# Mutating a nanobody against an OmpA family protein

The target is an OmpA family protein from Paracidovorax: MPEDGTIAEFTGTDATLPPEALALLDVVAADKSSATQRWEIKGYSDRKAVKNAREVALARALAVRKELVARGIPTQNLRVMYSTAQEREAVTVLPR

The starting nanobody, numbered sequentially along the chain: QVQLVETGGGLVQPGGSLKLSCAASGSISSFLAVGWYRQAPGKQRELVATMEQSGEIDSEDSVKGRFTISRDNAKNTVYLQMNSLKPEDTAVYYCNADRYGGRFIEYWGQGTQVTVSS

The two are predicted to dock like this:
């Protein structure tokens, strides 16, 4: 697991999670404290480079949320956020 | 269903200050982001400053160091402190917020006029 929680990096407006991202989400879901652990999912898209950056960033976070729910993490343990303030096209998952 | 109401606009001399307020009819802690945009006559609406749910702040280069966004979650209010005002800051200032409730939902206030003129 990357220390900064990065699950994937993207180009353009892409929000499709590649296989290596899915493997990292398996690790997140396999954490032995995951039944009560809360997670922050943050999507990123640079508003200076992407016209609909808020929607793109949110879509990336929701893609990760969907995969974590499918892996058994309750929705009440997942907080979705986004940022358009950074020169970054990514999605992160961090414990909170 | 959320309403945003701006107050605090007015006429001010160059170099002066104003503080804008945006009162929300519901909790602002659930918004993904809140912020201020402005539109001068004949120009496109532009971002002034935003604060994301995490507390991360972004602002246009032309207002950095002069304008400060803040919020008070207990009062459901977002603020814009505007210092060292210039004639080019003249515009209608709009409060903006968004959230996710099964789909992306965006809210806008009606705007408040800021005029910087001698």
């Amino acid at each position: 697991m990357p220390e900064d929680g990065t699950i994937a990096e993207f180009t353009g407006t892409d929000a499709t999670l590649p296989p290596e991202a899915l493997a990292l989400l398996d690790v997140v879901a396999a954490d032995k404290s995951s039944a009560t652990q809360r997670w922050e999912i943050k999507g990123y898209s640079d508003r200076k480079a992407v016209k609909n950056a808020r929607e793109v960033a949110l879509a990336r976070a929701l893609a990760v949320r969907k995969e974590l729910v499918a892996r058994g993490i309750p929705t009440q343990n997942l907080r979705v956020m986004y940022s358009t303030a950074q020169e970054r096209e990514a999605v992160t998952v961090l414990p909170r | 269903q959320v309403q945003l109401v701006e107050t605090g606009g007015g006429l001010v001399q160059p170099g002066g200050s104003l503080k804008l307020s945006c009162a929300a009819s519901g909790s602002i802690s659930s918004f993904l982001a809140v912020g201020w945009y402005r539109q001068a006559p004949g120009k496109q609406r532009e971002l002034v400053a935003t604060m994301e749910q995490s507390g991360e702040i972004d602002s246009e280069d032309s207002v950095k160091g002069r304008f400060t966004i803040s919020r008070d979650n207990a009062k459901n209010t977002v603020y814009l402190q505007m210092n060292s005002l210039k004639p080019e800051d003249t515009a209608v200032y709009y409060c903006n917020a968004d959230r996710y409730g099964g789909r992306f939902i965006e809210y806008w206030g009606q705007g408040t006029q800021v005029t910087v003129s001698s």

All structures and binding effects here are computed predictions, and none is an experimental measurement.

## F104L + E106S

What happens when two binder side chains in CDR3 shrink? The mutant ranks better than the start and becomes the template, the design that further mutations build on. L104 lies against target E55 and L58 as the phenylalanine did, while S106 gives up a salt bridge to target R54. Binder A33 gains contact with target Y82, but these changes do not clearly explain the improvement.

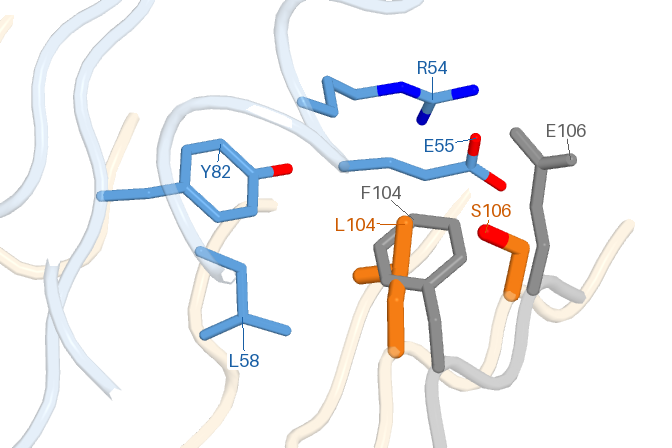
F104L + E106S near target R54, E55, L58 and Y82, with old side chains gray, new ones orange and target residues blue. Here and below, any dashes link polar atoms that lie close in one sampled model; a bond that most other predictions lack is treated as absent in the text.

## E52Y + D58W

Can aromatic rings replace two acids in CDR2? Predicted affinity falls sharply. Binder E52 had hydrogen-bonded to target S83 and the T84 backbone, and binder D58 had formed a salt bridge with target R47. The mutant has no reliable docking position, perhaps because these polar contacts are lost.

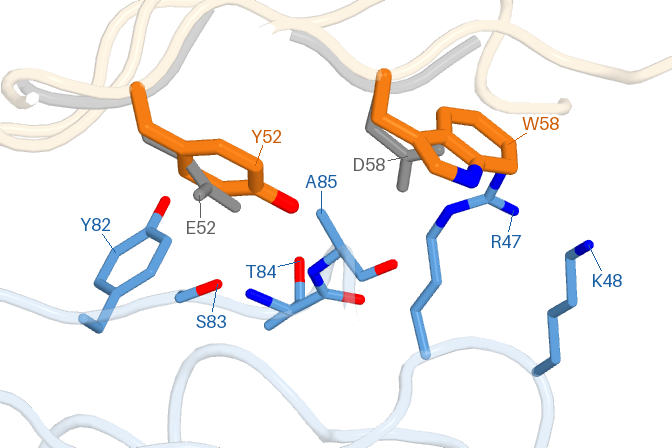
E52Y + D58W laid onto the template's pose, near target R47, S83, T84 and A85.

## L32F + S54G

What about a ring in CDR1 and a glycine in CDR2? This mutant scores far below the template and cannot be placed with confidence. Binder L32 had rested against target L58 and Y82, and binder S54 had hydrogen-bonded to target K42. Crowding by the ring or loss of the hydroxyl could be responsible.

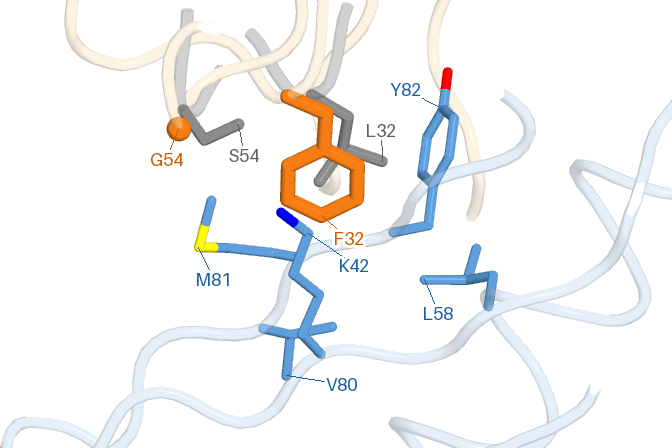
L32F + S54G near target K42, L58 and Y82.

## E52I + R103I

How does isoleucine fare in place of charged residues in CDR2 and CDR3? The modelled interaction gets much weaker. Binder I52 touches target M81, but its side chain cannot make the glutamate's hydrogen bonds to target S83 and T84. Binder R103 had only grazed target L58, which makes position 52 the likelier cause.

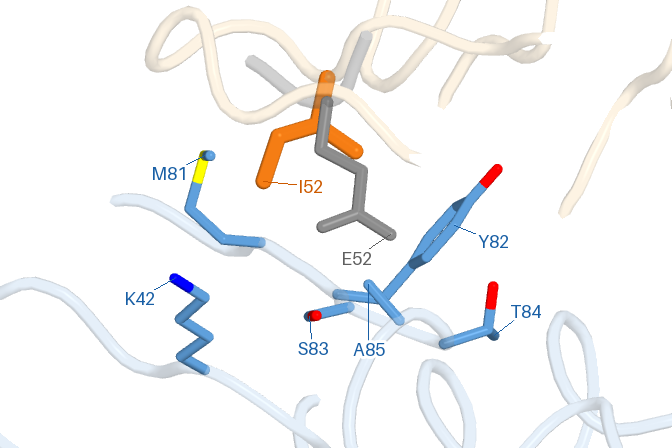
E52I near target M81, S83 and T84.

## Q53W + S106Q

Do larger side chains in CDR2 and CDR3 help? The pair is predicted to be very damaging. Binder W53 leans on target R79, whereas the glutamine lay against M81, and binder Q106 adds a hydrogen bond to target R54. The contacts do not explain the drop, and a new hydrogen bond evidently does not guarantee a better design.

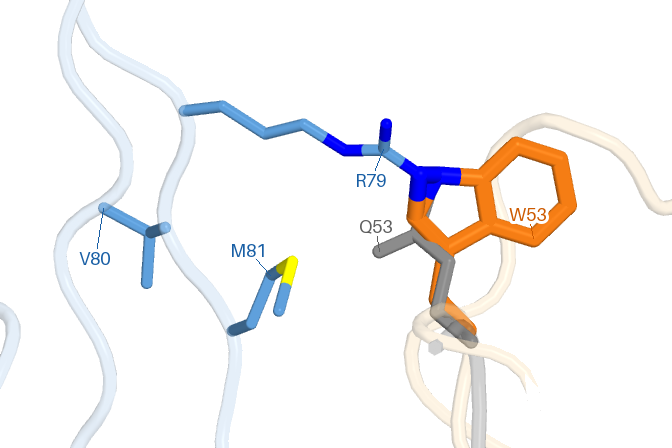
Q53W near target R79, V80 and M81.

## G101E

What does an acid do in place of a CDR3 glycine? Predicted affinity rises, and G101E joins the template. Neither residue touches the target steadily. Elsewhere, binder K64 moves away from the like-charged target K48, while hydrogen bonds to target R47 and R54 disappear. The contacts give no clear reason, though added negative charge may suit this arginine-rich surface.

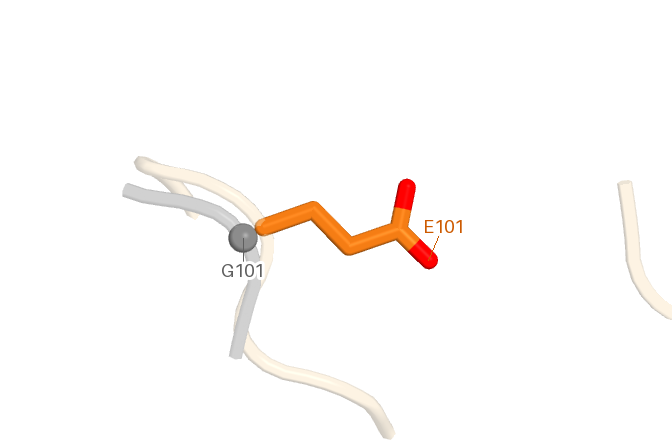
G101E, with no target residue close enough to be drawn.

## L32M + L104E

What if leucines in CDR1 and CDR3 become methionine and glutamate? The mutant scores above the template and replaces it. The binder shifts, and flexible M32 lies along target V80, M81 and Y82, where leucine touched L58 and Y82. Binder E104 trades nonpolar contact with target R54 and L58 for a salt bridge to R54. Binder E52 exchanges its hydrogen bond to target S83 for one to T84. Either mutation could drive the gain.

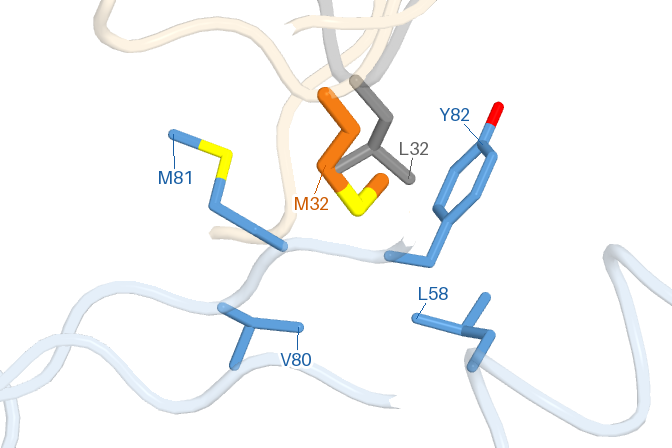
L32M near target L58, V80, M81 and Y82.

## D58I + Y100N

Is there a place for isoleucine in CDR2 and asparagine in CDR3? Together they rank far worse. Binder Y100 had spanned target L62, R65 and V80. In a shifted pose, the smaller N100 touches target R79 and makes a backbone hydrogen bond with V80. Binder I58 meets target R47, which the aspartate by now only brushed. Losing the ring is a plausible cause.

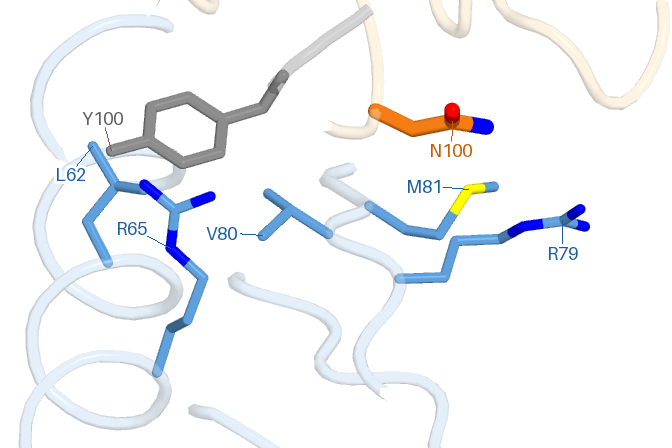
Y100N near target L62, R65, R79 and V80.

## M32L + E52F

How does the binder respond to leucine back in CDR1 and phenylalanine in CDR2? Predicted affinity falls steeply, and no dependable pose emerges. Binder M32 had covered target V80 to Y82, and binder E52 had hydrogen-bonded to target T84. Phenylalanine cannot make those bonds, a likely cost, although the reversion may contribute.

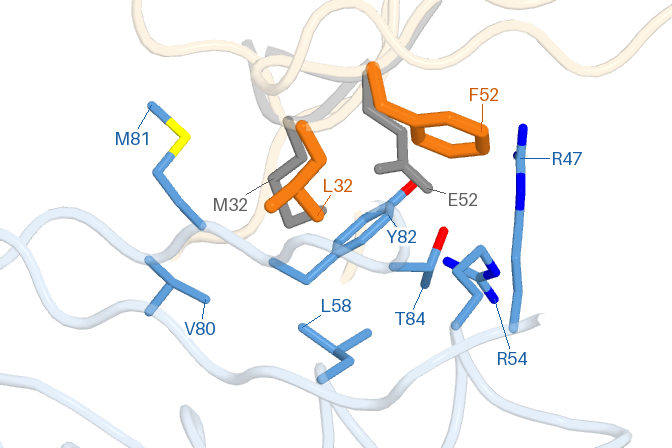
M32L + E52F laid onto the template's pose, near target V80, M81, Y82 and T84.

## S30L + A33T

What comes of enlarging two small CDR1 residues? The result scores far below the template. Both originals made only faint contact, whereas binder L30 presses against target R79 and binder T33 hydrogen-bonds to target Y82. However, binder E52 loses packing against target T84, and the binder I57 backbone releases target R47. The added bulk may disturb the neighboring fit.

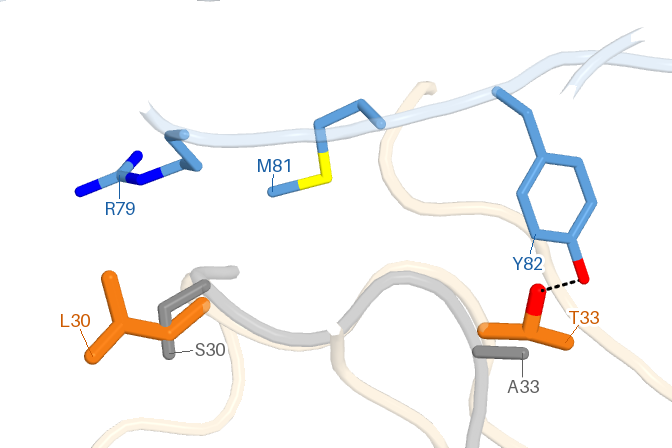
S30L + A33T near target R79, M81 and Y82.

## Y100F + G102S

Does it matter if CDR3 loses one hydroxyl and gains another? The modelled interaction becomes far weaker. Binder F100 keeps the tyrosine's contacts with target L62, R65 and V80, while binder S102 loses the glycine's light touch on R65. The pose shifts, drawing binder E52 away from target Y82 and a hydrogen bond with T84. The tyrosine hydroxyl, the glycine's flexibility or both may matter.

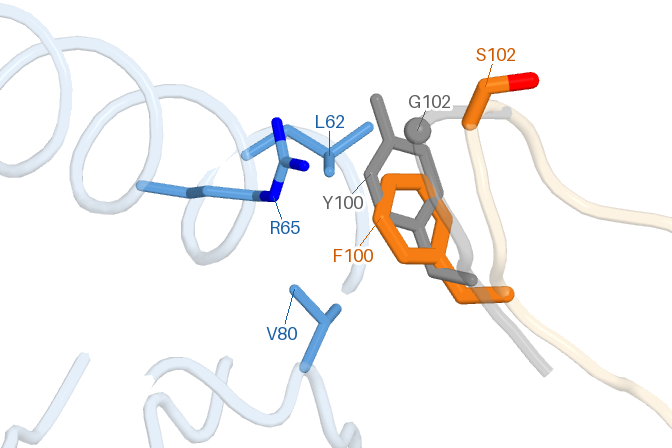
Y100F + G102S near target L62, R65 and V80.

## M32L + E56V

What if the CDR1 reversion comes with a valine in CDR2? This mutant ranks worse. Binder L32 keeps target Y82 but misses the methionine's other partners, V80 and M81. Binder V56 only skims target K42 and A85, where the glutamate sat against A85, and the pose moves. Methionine's longer reach may be useful, though its effect is not isolated.

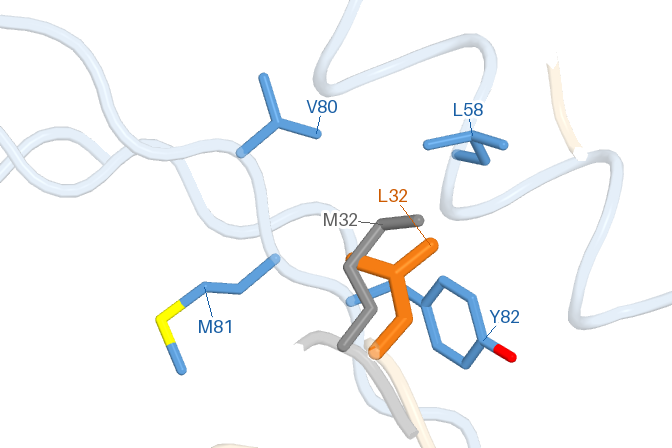
M32L near target L58, V80, M81 and Y82.

## S30W + G102W

Is there room for tryptophan in both CDR1 and CDR3? The combination is predicted to be severely damaging. Binder W30 rests on target R79, which the serine hardly reached, and binder W102 only grazes target R65, as the glycine did. Hydrogen bonds to target S83 and R65 appear elsewhere, so the contacts leave the drop unexplained.

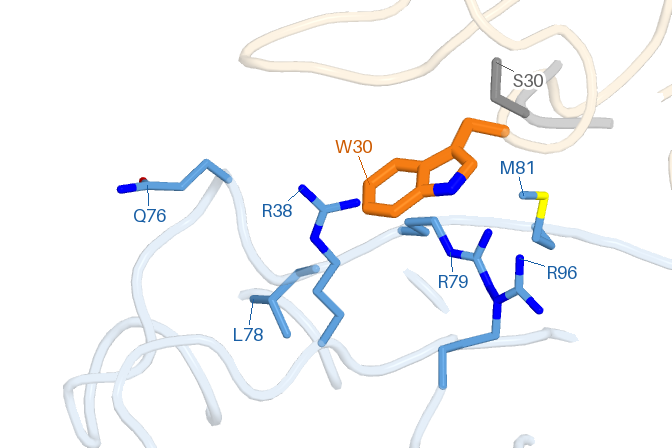
S30W near target R38, Q76, R79 and M81.

## M32K + Y100N

How do lysine in CDR1 and asparagine in CDR3 work together? They rank far worse, with no trustworthy placement on the target. Binder M32 and Y100 had together covered target L62, R65 and V80 to Y82. A charged amine and a short amide are probably poor substitutes on this largely nonpolar patch.

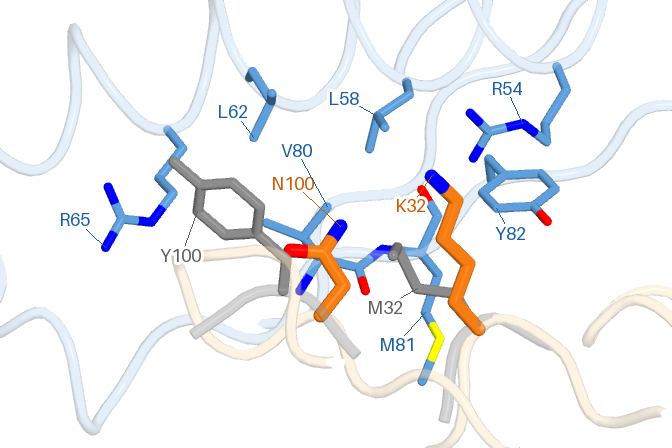
M32K + Y100N laid onto the template's pose, near target L62, R65, V80, M81 and Y82.

## Y100P

Can proline stand in for the CDR3 tyrosine? Predicted affinity falls a long way. Binder P100 still touches target V80 but no longer reaches L62 or R65, and the shifted pose breaks binder E52's hydrogen bonds to target T84. This lone mutation shows that position 100 matters, whether through the lost ring or proline's constraint on the backbone.

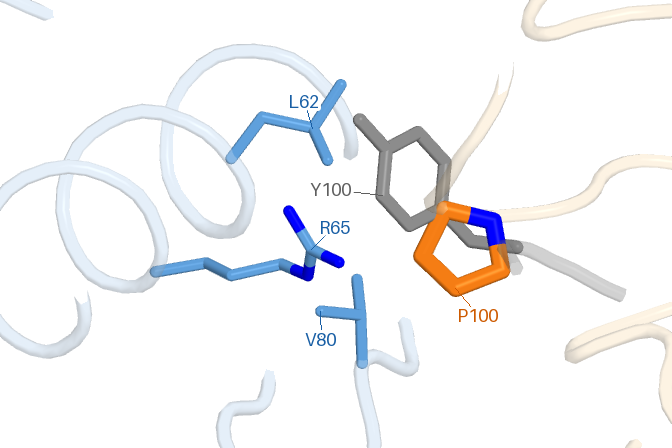
Y100P near target L62, R65 and V80.

## G102W

What does the CDR3 tryptophan do by itself? It scores far below the template, and the binder finds no convincing pose. Binder G102 had made only slight contact with target R65, so its value probably lies in its small size or backbone freedom. That reading also fits the earlier mutants containing G102S or G102W.

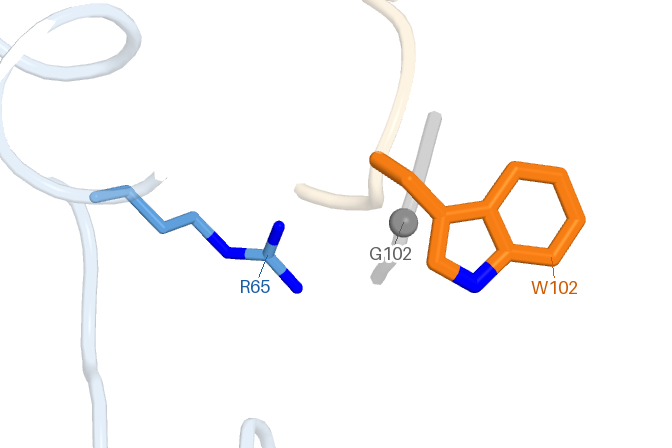
G102W near target R65.

## S29T + I57T

What about a threonine in each of CDR1 and CDR2? The pair is predicted to be advantageous and enters the template. Binder T29 brushes target R79 and M81 as the serine did, and binder T57 keeps the isoleucine's backbone hydrogen bond to target R47. The unchanged contacts offer no explanation.

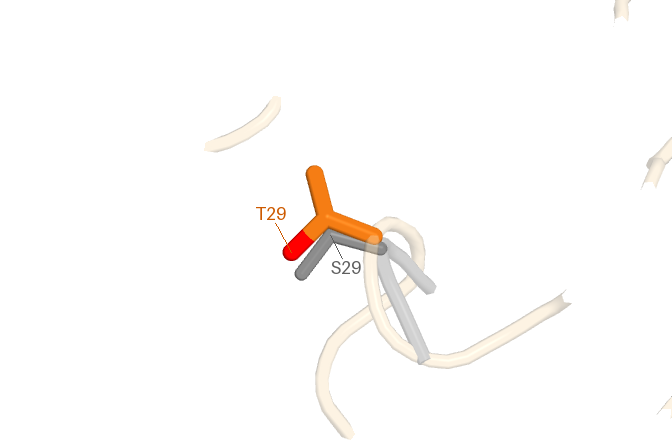
S29T, with no target residue close enough to be drawn.

## T57A

What happens when that CDR2 threonine is trimmed to alanine? The mutation is predicted to be tolerated, ranking about the same, and the template keeps T57. Binder A57 makes no steady target contact, so neither the threonine side chain nor the backbone bond to target R47 appears essential.

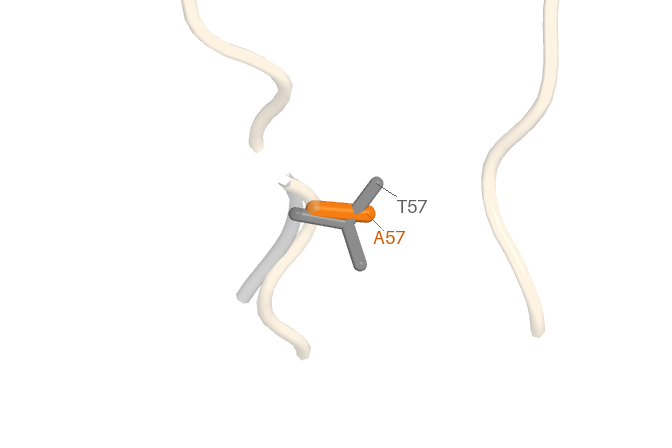
T57A, with no target residue close enough to be drawn.

## T29Y + D98W

How do aromatic residues fare at these CDR1 and CDR3 positions? The modelled interaction gets much weaker, and the pose becomes uncertain. Binder T29 had lightly touched target R79 and M81, and binder D98 had just reached target R54. Crowding, or the loss of an acid near that arginine, could be the cause.

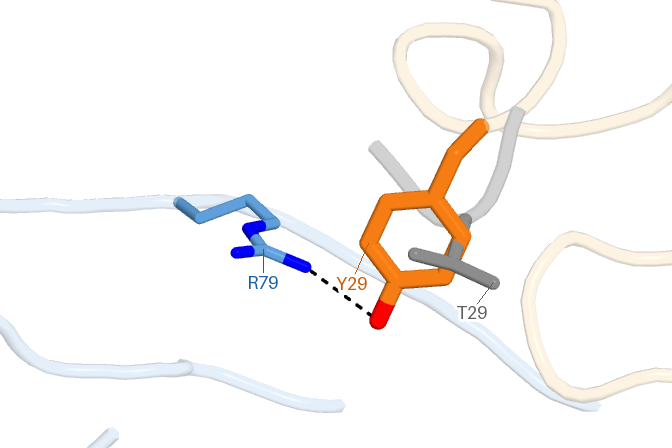
T29Y near target R79.

## The overall best design

The best design carries S29T + L32M + I57T + G101E + F104E + E106S. It ranks far better than the start, and its interface is predicted with confidence.

Its sequence is: QVQLVETGGGLVQPGGSLKLSCAASGSITSFMAVGWYRQAPGKQRELVATMEQSGETDSEDSVKGRFTISRDNAKNTVYLQMNSLKPEDTAVYYCNADRYEGREISYWGQGTQVTVSS

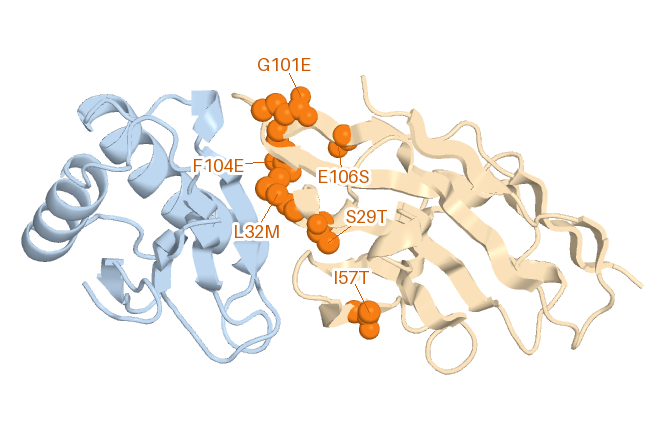
The whole final complex, with the target pale blue, the binder pale orange and side chains that differ from the start as orange spheres.

## What this target wants from a binder

The predictions favor nonpolar coverage of the target's V80 to Y82 strand and the neighboring helix. Binder position 32 is best served by a long, flexible methionine along the strand, and position 100 by tyrosine across target L62, R65 and V80. Even phenylalanine at 100 ranks far worse, though only tested alongside G102S.

Around that patch, the predictions favor acids and hydrogen-bonding side chains. In the final model, binder E52 hydrogen-bonds to target T84 and forms a salt bridge with R47, while binder E104 pairs with target R54. Binder Q53 and S54 hydrogen-bond to target K42, and binder E56 rests against target A85. Glutamate at binder position 101 is favored without steady contact, and position 57 accepts threonine or alanine.

The modelled results argue against replacing binder E52 with a hydrophobic or aromatic residue, shrinking Y100 or enlarging G102. Bulky additions at binder positions 29, 30, 53, 58 and 98 also appear only in mutants that rank far worse, although each came with a second mutation that may share the blame.